Scientist: The target is a bacterial citrate lyase acyl carrier protein, with this sequence: MVSKIGKASCGTMESSDAYMELEPAASGTQIELQSVVEHQFGDSIRALAAEMLAEEGVENVNLRIVDRGALECTLRARLETLIARAREAGGANA

The starting minibinder is: MSEELFEILDEMIKVLGKPPPENFEEKIEESIKLFRELGYDDEAEFLERNIGKITPADFLRFSFFFVYDISESDEKSYKILLEKLKELLKVLAQ

Modelled complex:
């Protein structure tokens, strides 16, 4: 069973937000993070993103996150919207 | 980024996994008032909307990103908020 995923984006580059892009990948999932706090908090942000992708059954994607100080609840909300948009972009009949 | 901000950033990881202190919401309210006094009403409103959802790590990251973002554009507020950030770090990293 293959979940069809198209390119999608969500969020903004504004303070307290995170901009995100999702696209299909040939093999495996990669999570790229840009944040001034990456060294300190990057593992926790990537773990949250990986957990949400797994919960939604999303595999083999490139996820890019540009973090501008988003709260954990903001990150979760943006990821939910992003995944929904990516599924719509990949076609509802996939 | 200034040497002071780099030092703060390295100390912020000590907050990961710590429960909110008893006076946590009081500290958020202090920051809300300070943002309003400095003319940053949007940031104050953001904190007000999220006060029940903010972790100590969220609060420090939010505060750090804001100080980082204004460091060259609003030197007066930068100095005030930098000192507040140092105070918050001491309280939240206990």
């Amino acid at each position: 069973m293959v979940s069809k995923i198209g390119k999608a984006s969500c969020g903004t580059m504004e303070s307290s937000d995170a901009y995100m892009e999702l696209e299909p990948a040939a093999s495996g999932t990669q999570i790229e993070l840009q944040s001034v706090v990456e060294h300190q908090f990057g593992d926790s942000i990537r773990a949250l993103a990986a957990e949400m992708l797994a919960e939604e059954g999303v595999e083999n994607v490139n996820l890019r996150i540009v973090d501008r100080g988003a709260l954990e609840c903001t990150l979760r909300a943006r990821l939910e919207t992003l995944i929904a948009r990516a599924r719509e972009a990949g076609g509802a009949n996939a | 980024m200034s040497e002071e901000l780099f030092e703060i950033l390295d100390e912020m990881i000590k907050v990961l996994g710590k429960p909110p202190p008893e006076n946590f919401e009081e500290k958020i309210e202090e920051s809300i008032k300070l943002f309003r006094e400095l003319g940053y009403d949007d940031e104050a409103e953001f904190l007000e909307r999220n006060i029940g959802k903010i972790t100590p790590a969220d609060f420090l990251r939010f505060s750090f990103f804001f100080v980082y973002d204004i460091s060259e554009s609003d030197e007066k507020s930068y100095k005030i908020l930098l000192e507040k950030l140092k105070e918050l770090l001491k309280v939240l990293a206990q």

Colleague: All the structures and outcomes here are computed predictions, with no experimental check.

Scientist: The first step is L9I/Y68V in the binder. What happens?

Colleague: L9, in helix 1, rests against the target's V37 and Q40, and Y68, in helix 4, against its V36. With the pair substituted, predicted affinity falls. I9 keeps the same partners, but V68 has no lasting contact, and a new hydrogen bond from binder R61 to the backbone of target A70 doesn't compensate. Valine may be too short to reach V36, though either substitution could be responsible. The starting design remains the baseline.

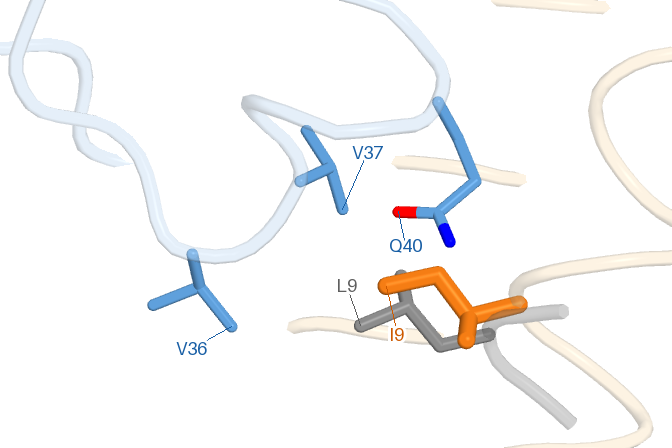
L9I beside target V36, V37 and Q40, with the old side chain in gray, the new one in orange and target residues in blue. Only one of the repeated predictions is pictured each time, with dashes for its possible hydrogen bonds; the text goes by what most predictions agree on, which may be fewer bonds.

Scientist: What about A57M, in helix 4?

Colleague: A57 only grazes the target's F41. The variant is expected to be a weaker binder, and it has no reliable placement on the target. Perhaps there is too little room for a long methionine.

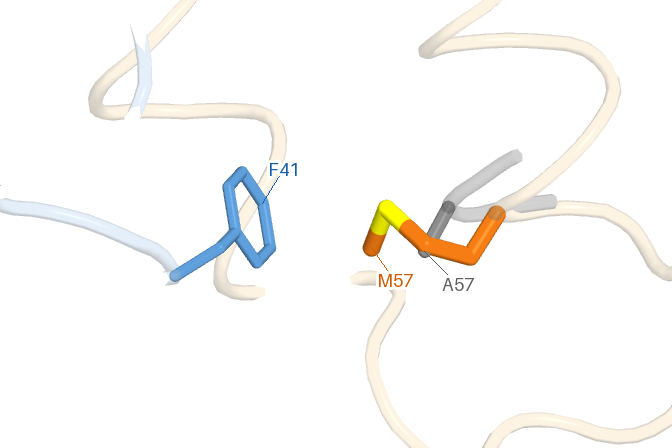
A57M near target F41.

Scientist: And L9H/K53Y?

Colleague: L9 lies on target V37 and Q40, while K53, in a loop, lies on target C73. Predicted affinity falls sharply, and the binding mode becomes uncertain. A polar histidine may be a poor partner for valine, but its effect can't be separated from the tyrosine's.

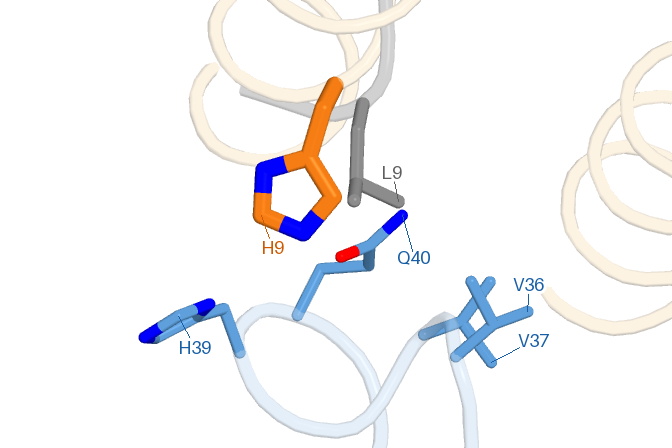
L9H with target V36, V37, H39 and Q40.

Scientist: What does D58L do?

Colleague: D58, in helix 4, touches the target's L71 and hydrogen-bonds to the backbone of its E72. Predicted affinity is much lower with leucine, and no dependable complex emerges. Leucine's side chain cannot make that bond, so it might leave a backbone group covered and without a partner.

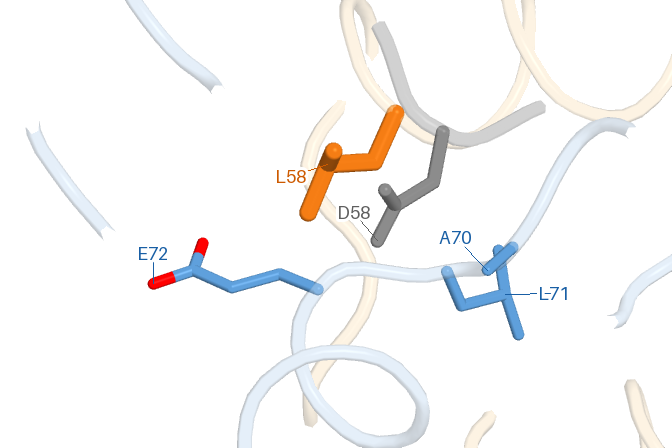
D58L next to target A70, L71 and E72.

Scientist: Suppose we take N50L/D58Y.

Colleague: N50, in helix 3, shares target L71 with D58, which also bonds to the target's E72 backbone. This is expected to be a far weaker binder, again with no clear placement. Losing the aspartate could be enough, as the previous step suggests, though N50L may add to the cost.

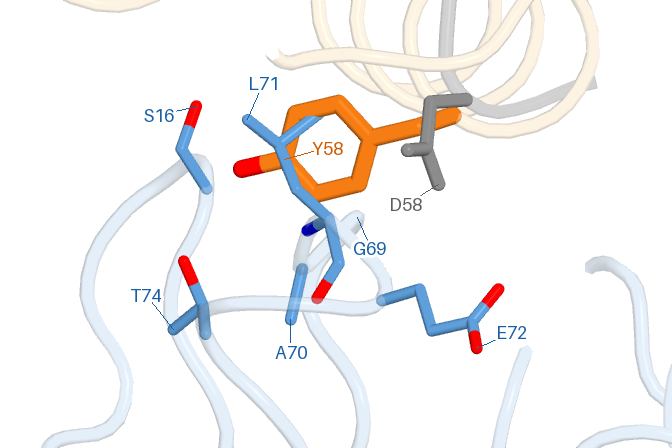
D58Y, overlaid on the earlier design's pose, with target S16, G69, A70, L71, E72 and T74.

Scientist: How does M1Y/F64G fare?

Colleague: M1 just brushes the target's V36, and F64, in helix 4, covers both V36 and V37. Predicted affinity drops steeply, and the arrangement of the chains is unresolved. Glycine removes a hydrophobic ring and tends to loosen helices, so I suspect F64G, but neither substitution is tried alone.

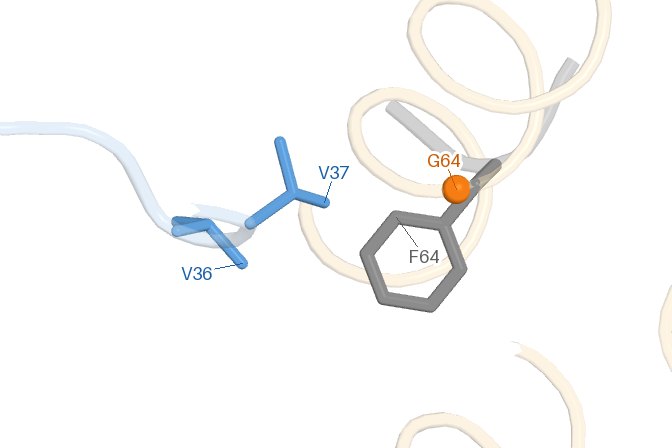
F64G beside target V36 and V37.

Scientist: And its neighbour, with F65G?

Colleague: F65 spreads across target V36, V37, D67, R68 and G69. Predicted affinity is far lower, with no trustworthy pose. The cause could be the missing ring or a more flexible helix 4, and glycine can't distinguish the two.

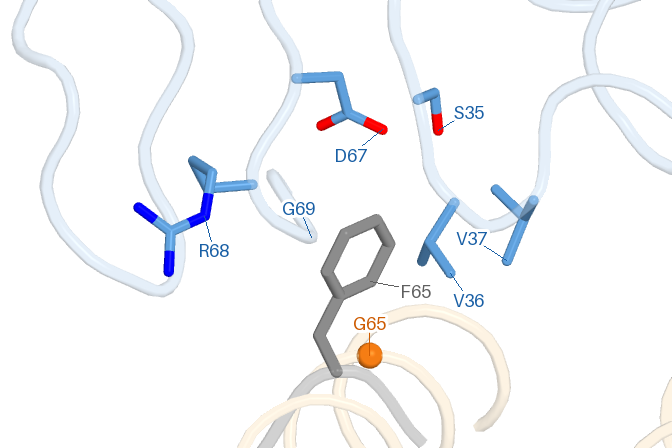
F65G with target S35, V36, V37, D67, R68 and G69.

Scientist: What happens with R61M?

Colleague: R61, also in helix 4, leans on the target's F41. The variant is expected to bind much more weakly, and where it sits is unclear. Methionine keeps a long nonpolar stem but lacks arginine's flat, charged guanidinium tip, which suits aromatic rings and backbone oxygens. That tip probably matters.

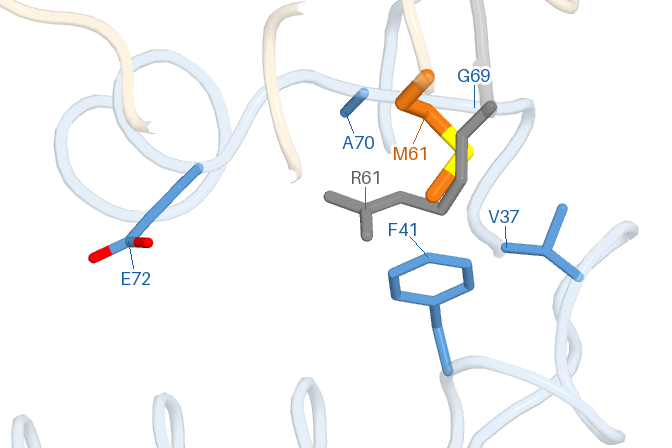
R61M among target V37, F41, G69, A70 and E72.

Scientist: Then what about L9F/R61K?

Colleague: The original residues meet target V37 and Q40 from position 9, and target F41 from position 61. Predicted affinity falls a long way, and no convincing pose appears. Lysine keeps the charge without arginine's shape, which may be insufficient, or phenylalanine may crowd position 9. The baseline is still the starting design.

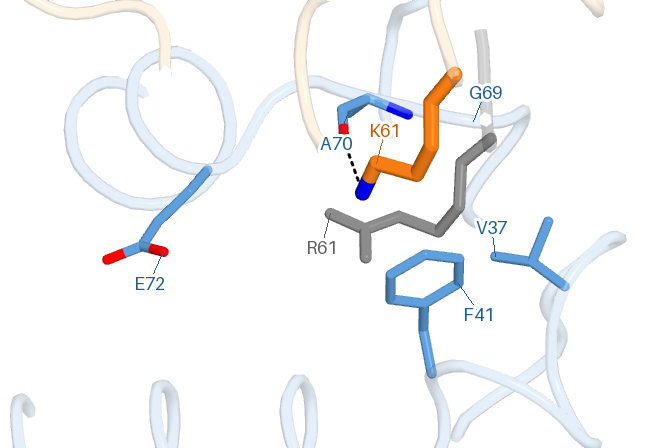
R61K with target V37, F41, G69, A70 and E72.

Scientist: What does F46I do in helix 3?

Colleague: F46 sits against the target's S16 and L71. Predicted affinity rises greatly, and this becomes the baseline. I46 keeps L71 and lets go of S16. Elsewhere, binder N50 takes over target C73 from K53, and binder R61 reaches target V37 and hydrogen-bonds to the target's A70 backbone. Binder F64 loses target V36, and F65 loses target V37. Such scattered changes suggest that the smaller hydrophobic side chain lets the whole binder settle differently.

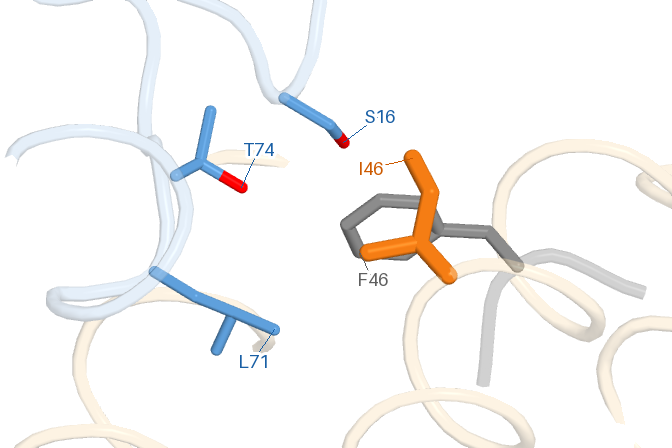
F46I near target S16, L71 and T74.

Scientist: From there, how about M12A/I13V?

Colleague: Both are in helix 1, with M12 on the target's F41 and I13 on its Q40. Predicted affinity is lower. A12 hardly reaches F41, although V13 keeps Q40 and picks up F41, as does binder L9. Farther off, binder F66 and D69 lose their hold on target S15. Stripping methionine from the aromatic ring is a plausible cause, but it isn't isolated.

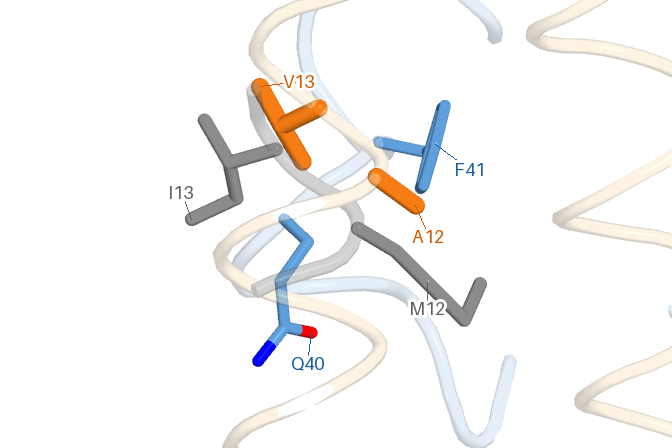
I13V and M12A beside target Q40 and F41.

Scientist: And A57V/D69W?

Colleague: A57 skims target F41. D69, in helix 4, hydrogen-bonds to target S15 and forms a salt bridge with target R68. Predicted affinity is essentially unchanged, so the baseline stays. V57 now makes proper contact with F41, and W69 lies against R68 and bonds to its backbone. D69's polar links are gone, as is binder R61's bond to target A70. The gains and losses may simply cancel.

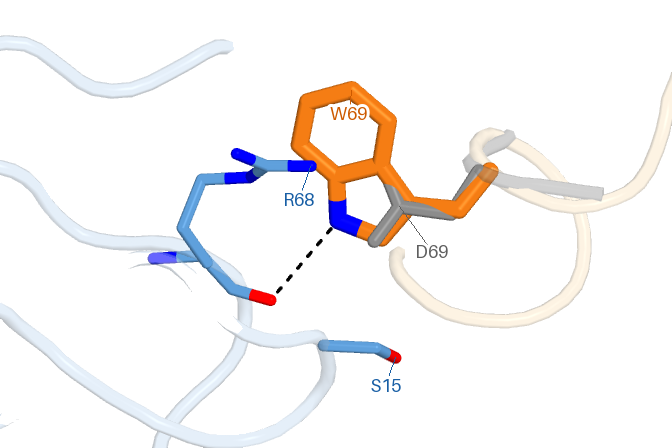
D69W with target S15 and R68.

Scientist: What comes of R61Y?

Colleague: In this baseline, R61 touches target V37 and F41 and bonds to the target's A70 backbone. Tyrosine is expected to give a much weaker binder. Y61 keeps V37 and F41, adds target G69 and hydrogen-bonds to target D67, but loses the A70 bond. New contacts are no guarantee of a gain. As with methionine and lysine, the missing guanidinium group seems the likely problem.

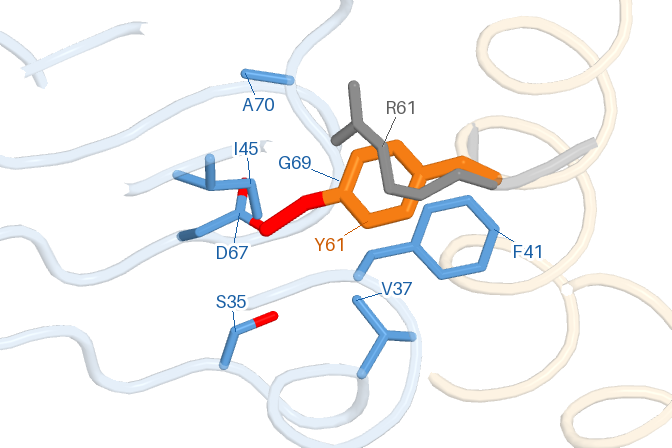
R61Y among target S35, V37, F41, I45, D67, G69 and A70.

Scientist: How about L9I/L47F?

Colleague: L9 contacts target V37 and Q40, whereas L47, in helix 3, has no consistent contact with the target. Predicted affinity falls heavily, and the complex is poorly defined. L9I retained a pose in the first step, so the larger F47 may be disturbing the binder's own packing. The baselines differ, though, which makes that tentative.

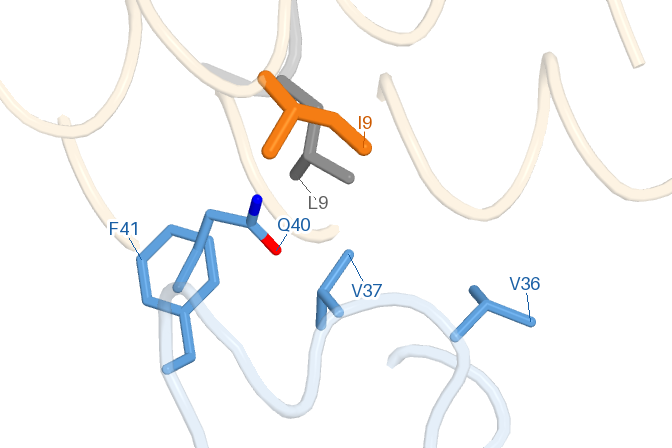
L9I near target V36, V37, Q40 and F41.

Scientist: And F62L/Y68W, both in helix 4?

Colleague: F62 rests on the target's S16 and L71, and Y68 on its V36. Predicted affinity is much lower, with no settled placement. Leucine may fill the space by L71 poorly, or tryptophan may fit badly at V36. The pair doesn't tell us which.

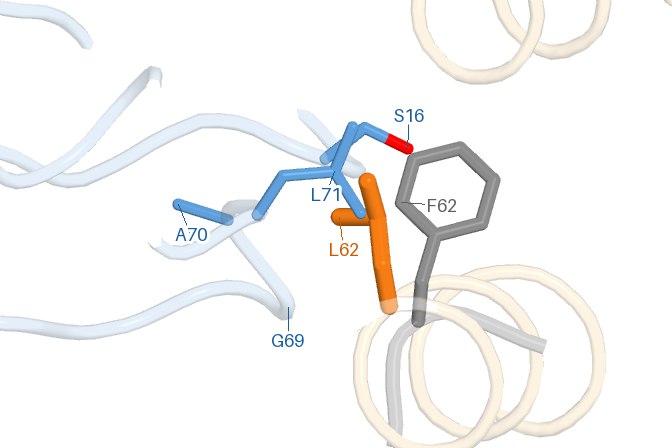
F62L, superimposed on the earlier design's pose, with target S16, G69, A70 and L71.

Scientist: What does N50M do?

Colleague: N50 now touches target L71 and C73. With methionine, predicted affinity falls sharply. M50 keeps both partners, but binder I46 comes off target L71 and binder F66 off target S15. Despite the hydrophobic surroundings, the longer side chain may displace its neighbours. The baseline still carries only F46I.

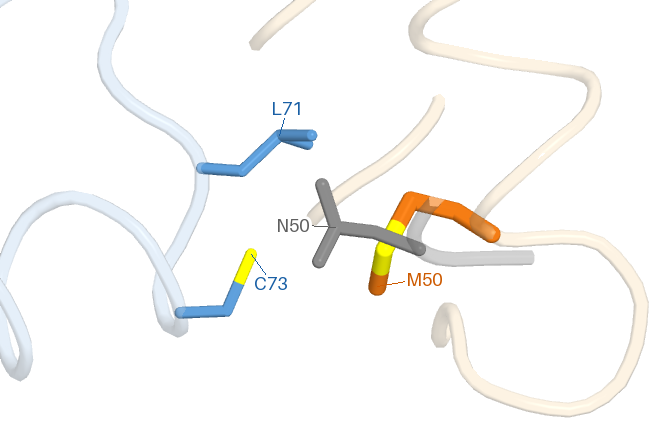
N50M beside target L71 and C73.

Scientist: What about I13V/L16K?

Colleague: I13 lies on target Q40, and L16, in the loop after helix 1, on target F41. The result is expected to be a stronger binder, and both substitutions join the baseline. V13 keeps Q40, while K16 keeps F41 and adds a hydrogen bond to the Q40 backbone. Binder N50 slips off target L71. Lysine's carbon stem can cover a ring while its amine reaches a carbonyl, which may explain the gain, though V13 could contribute too.

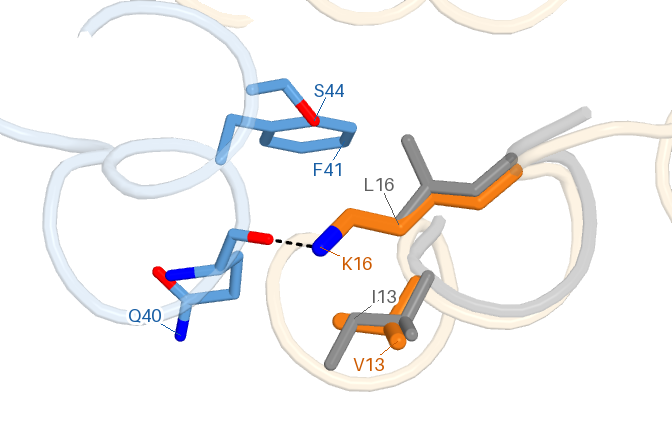
L16K and I13V with target Q40, F41 and S44.

Scientist: And E43Q/F65S?

Colleague: E43, in helix 3, makes only glancing contact with target S15 and S16. F65 covers target V36, D67, R68 and G69. Predicted affinity is higher, and this pair is carried forward too. Q43 hydrogen-bonds to S16, while S65 only brushes its surroundings. Binder N50 regains target L71, and binder F64 regains target V36. The neutral amide may suit S16, and the smaller serine may let neighbours settle, but the credit can't be divided. The ring at 65 is dispensable here, so glycine's earlier cost may reflect helix flexibility or the different baseline.

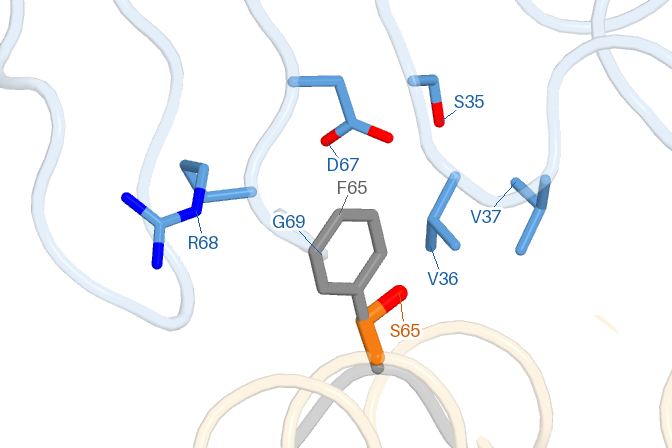
F65S with target S35, V36, V37, D67, R68 and G69.

Scientist: What happens with M12Q/F62W?

Colleague: M12 sits on target F41, and F62 on target S16 and L71. Predicted affinity drops a great deal, so the baseline stands. Q12 still touches F41, and W62 keeps its partners and adds a hydrogen bond to S16. However, binder V13 and K16 lose their contacts with target Q40 and F41. A more polar residue at 12 or a bulkier ring at 62 may shift that end of helix 1 away.

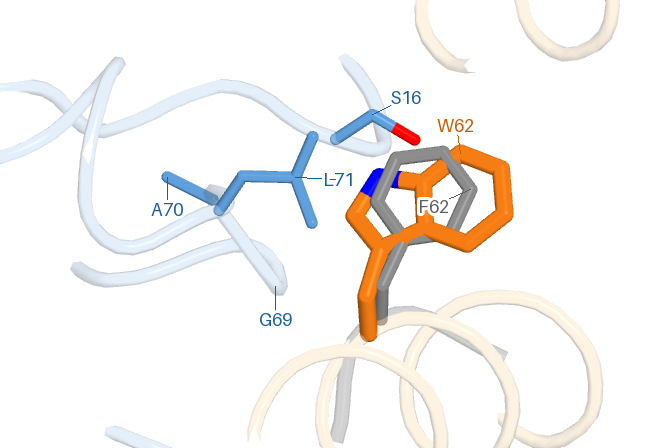
F62W near target S16, G69, A70 and L71.

Scientist: Which design is best overall?

Colleague: The one with I13V/L16K/E43Q/F46I/F65S. Its predicted affinity is far higher than the starting design's, and its interface is modelled with confidence. The sequence is: MSEELFEILDEMVKVKGKPPPENFEEKIEESIKLFRELGYDDQAEILERNIGKITPADFLRFSFSFVYDISESDEKSYKILLEKLKELLKVLAQ

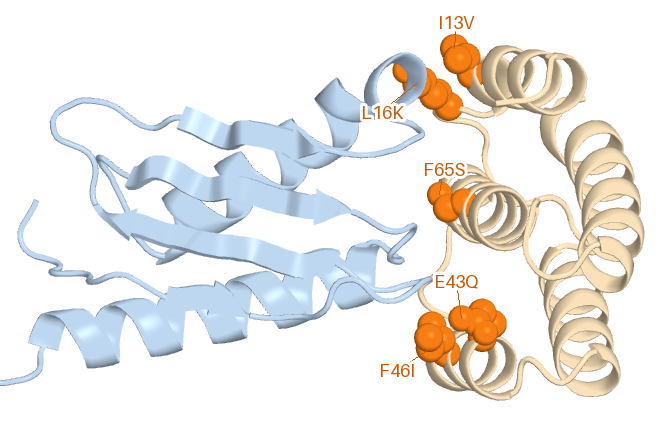
The whole final complex, with the target in pale blue, the binder in pale orange and side chains that differ from the start as orange spheres.

Scientist: So what does this target want from a binder?

Colleague: The predictions favor well-fitted hydrophobic contacts bordered by hydrogen bonds. On the target's V36, V37, Q40 and F41, they favor nonpolar side chains at binder L9, M12 and V13, and rings at F64 and Y68, although the evidence comes from paired substitutions. Binder D10 and K16 add hydrogen bonds to target Q40. Arginine at binder 61, against target F41, does far better than every alternative tried.

Around target L71 and C73, the binder uses I46, N50, I54 and F62, and the clearest single gain comes from trading phenylalanine for isoleucine at 46. Aspartate is favored at binder 58, where it bonds to the target's E72 backbone despite the like charge nearby. At the polar edge, binder Q43 bonds to target S16 and F66 rests on target S15. Binder D69 pairs with target S15 and R68, though tryptophan is tolerated there alongside A57V, and a small serine can serve at 65 alongside E43Q.

The predictions argue against replacing D58 or R61, putting glycine in helix 4, and lengthening position 50 or 57 to methionine. Extra bulk or an extra hydrogen bond seems worthwhile only when the rest of the interface stays well seated.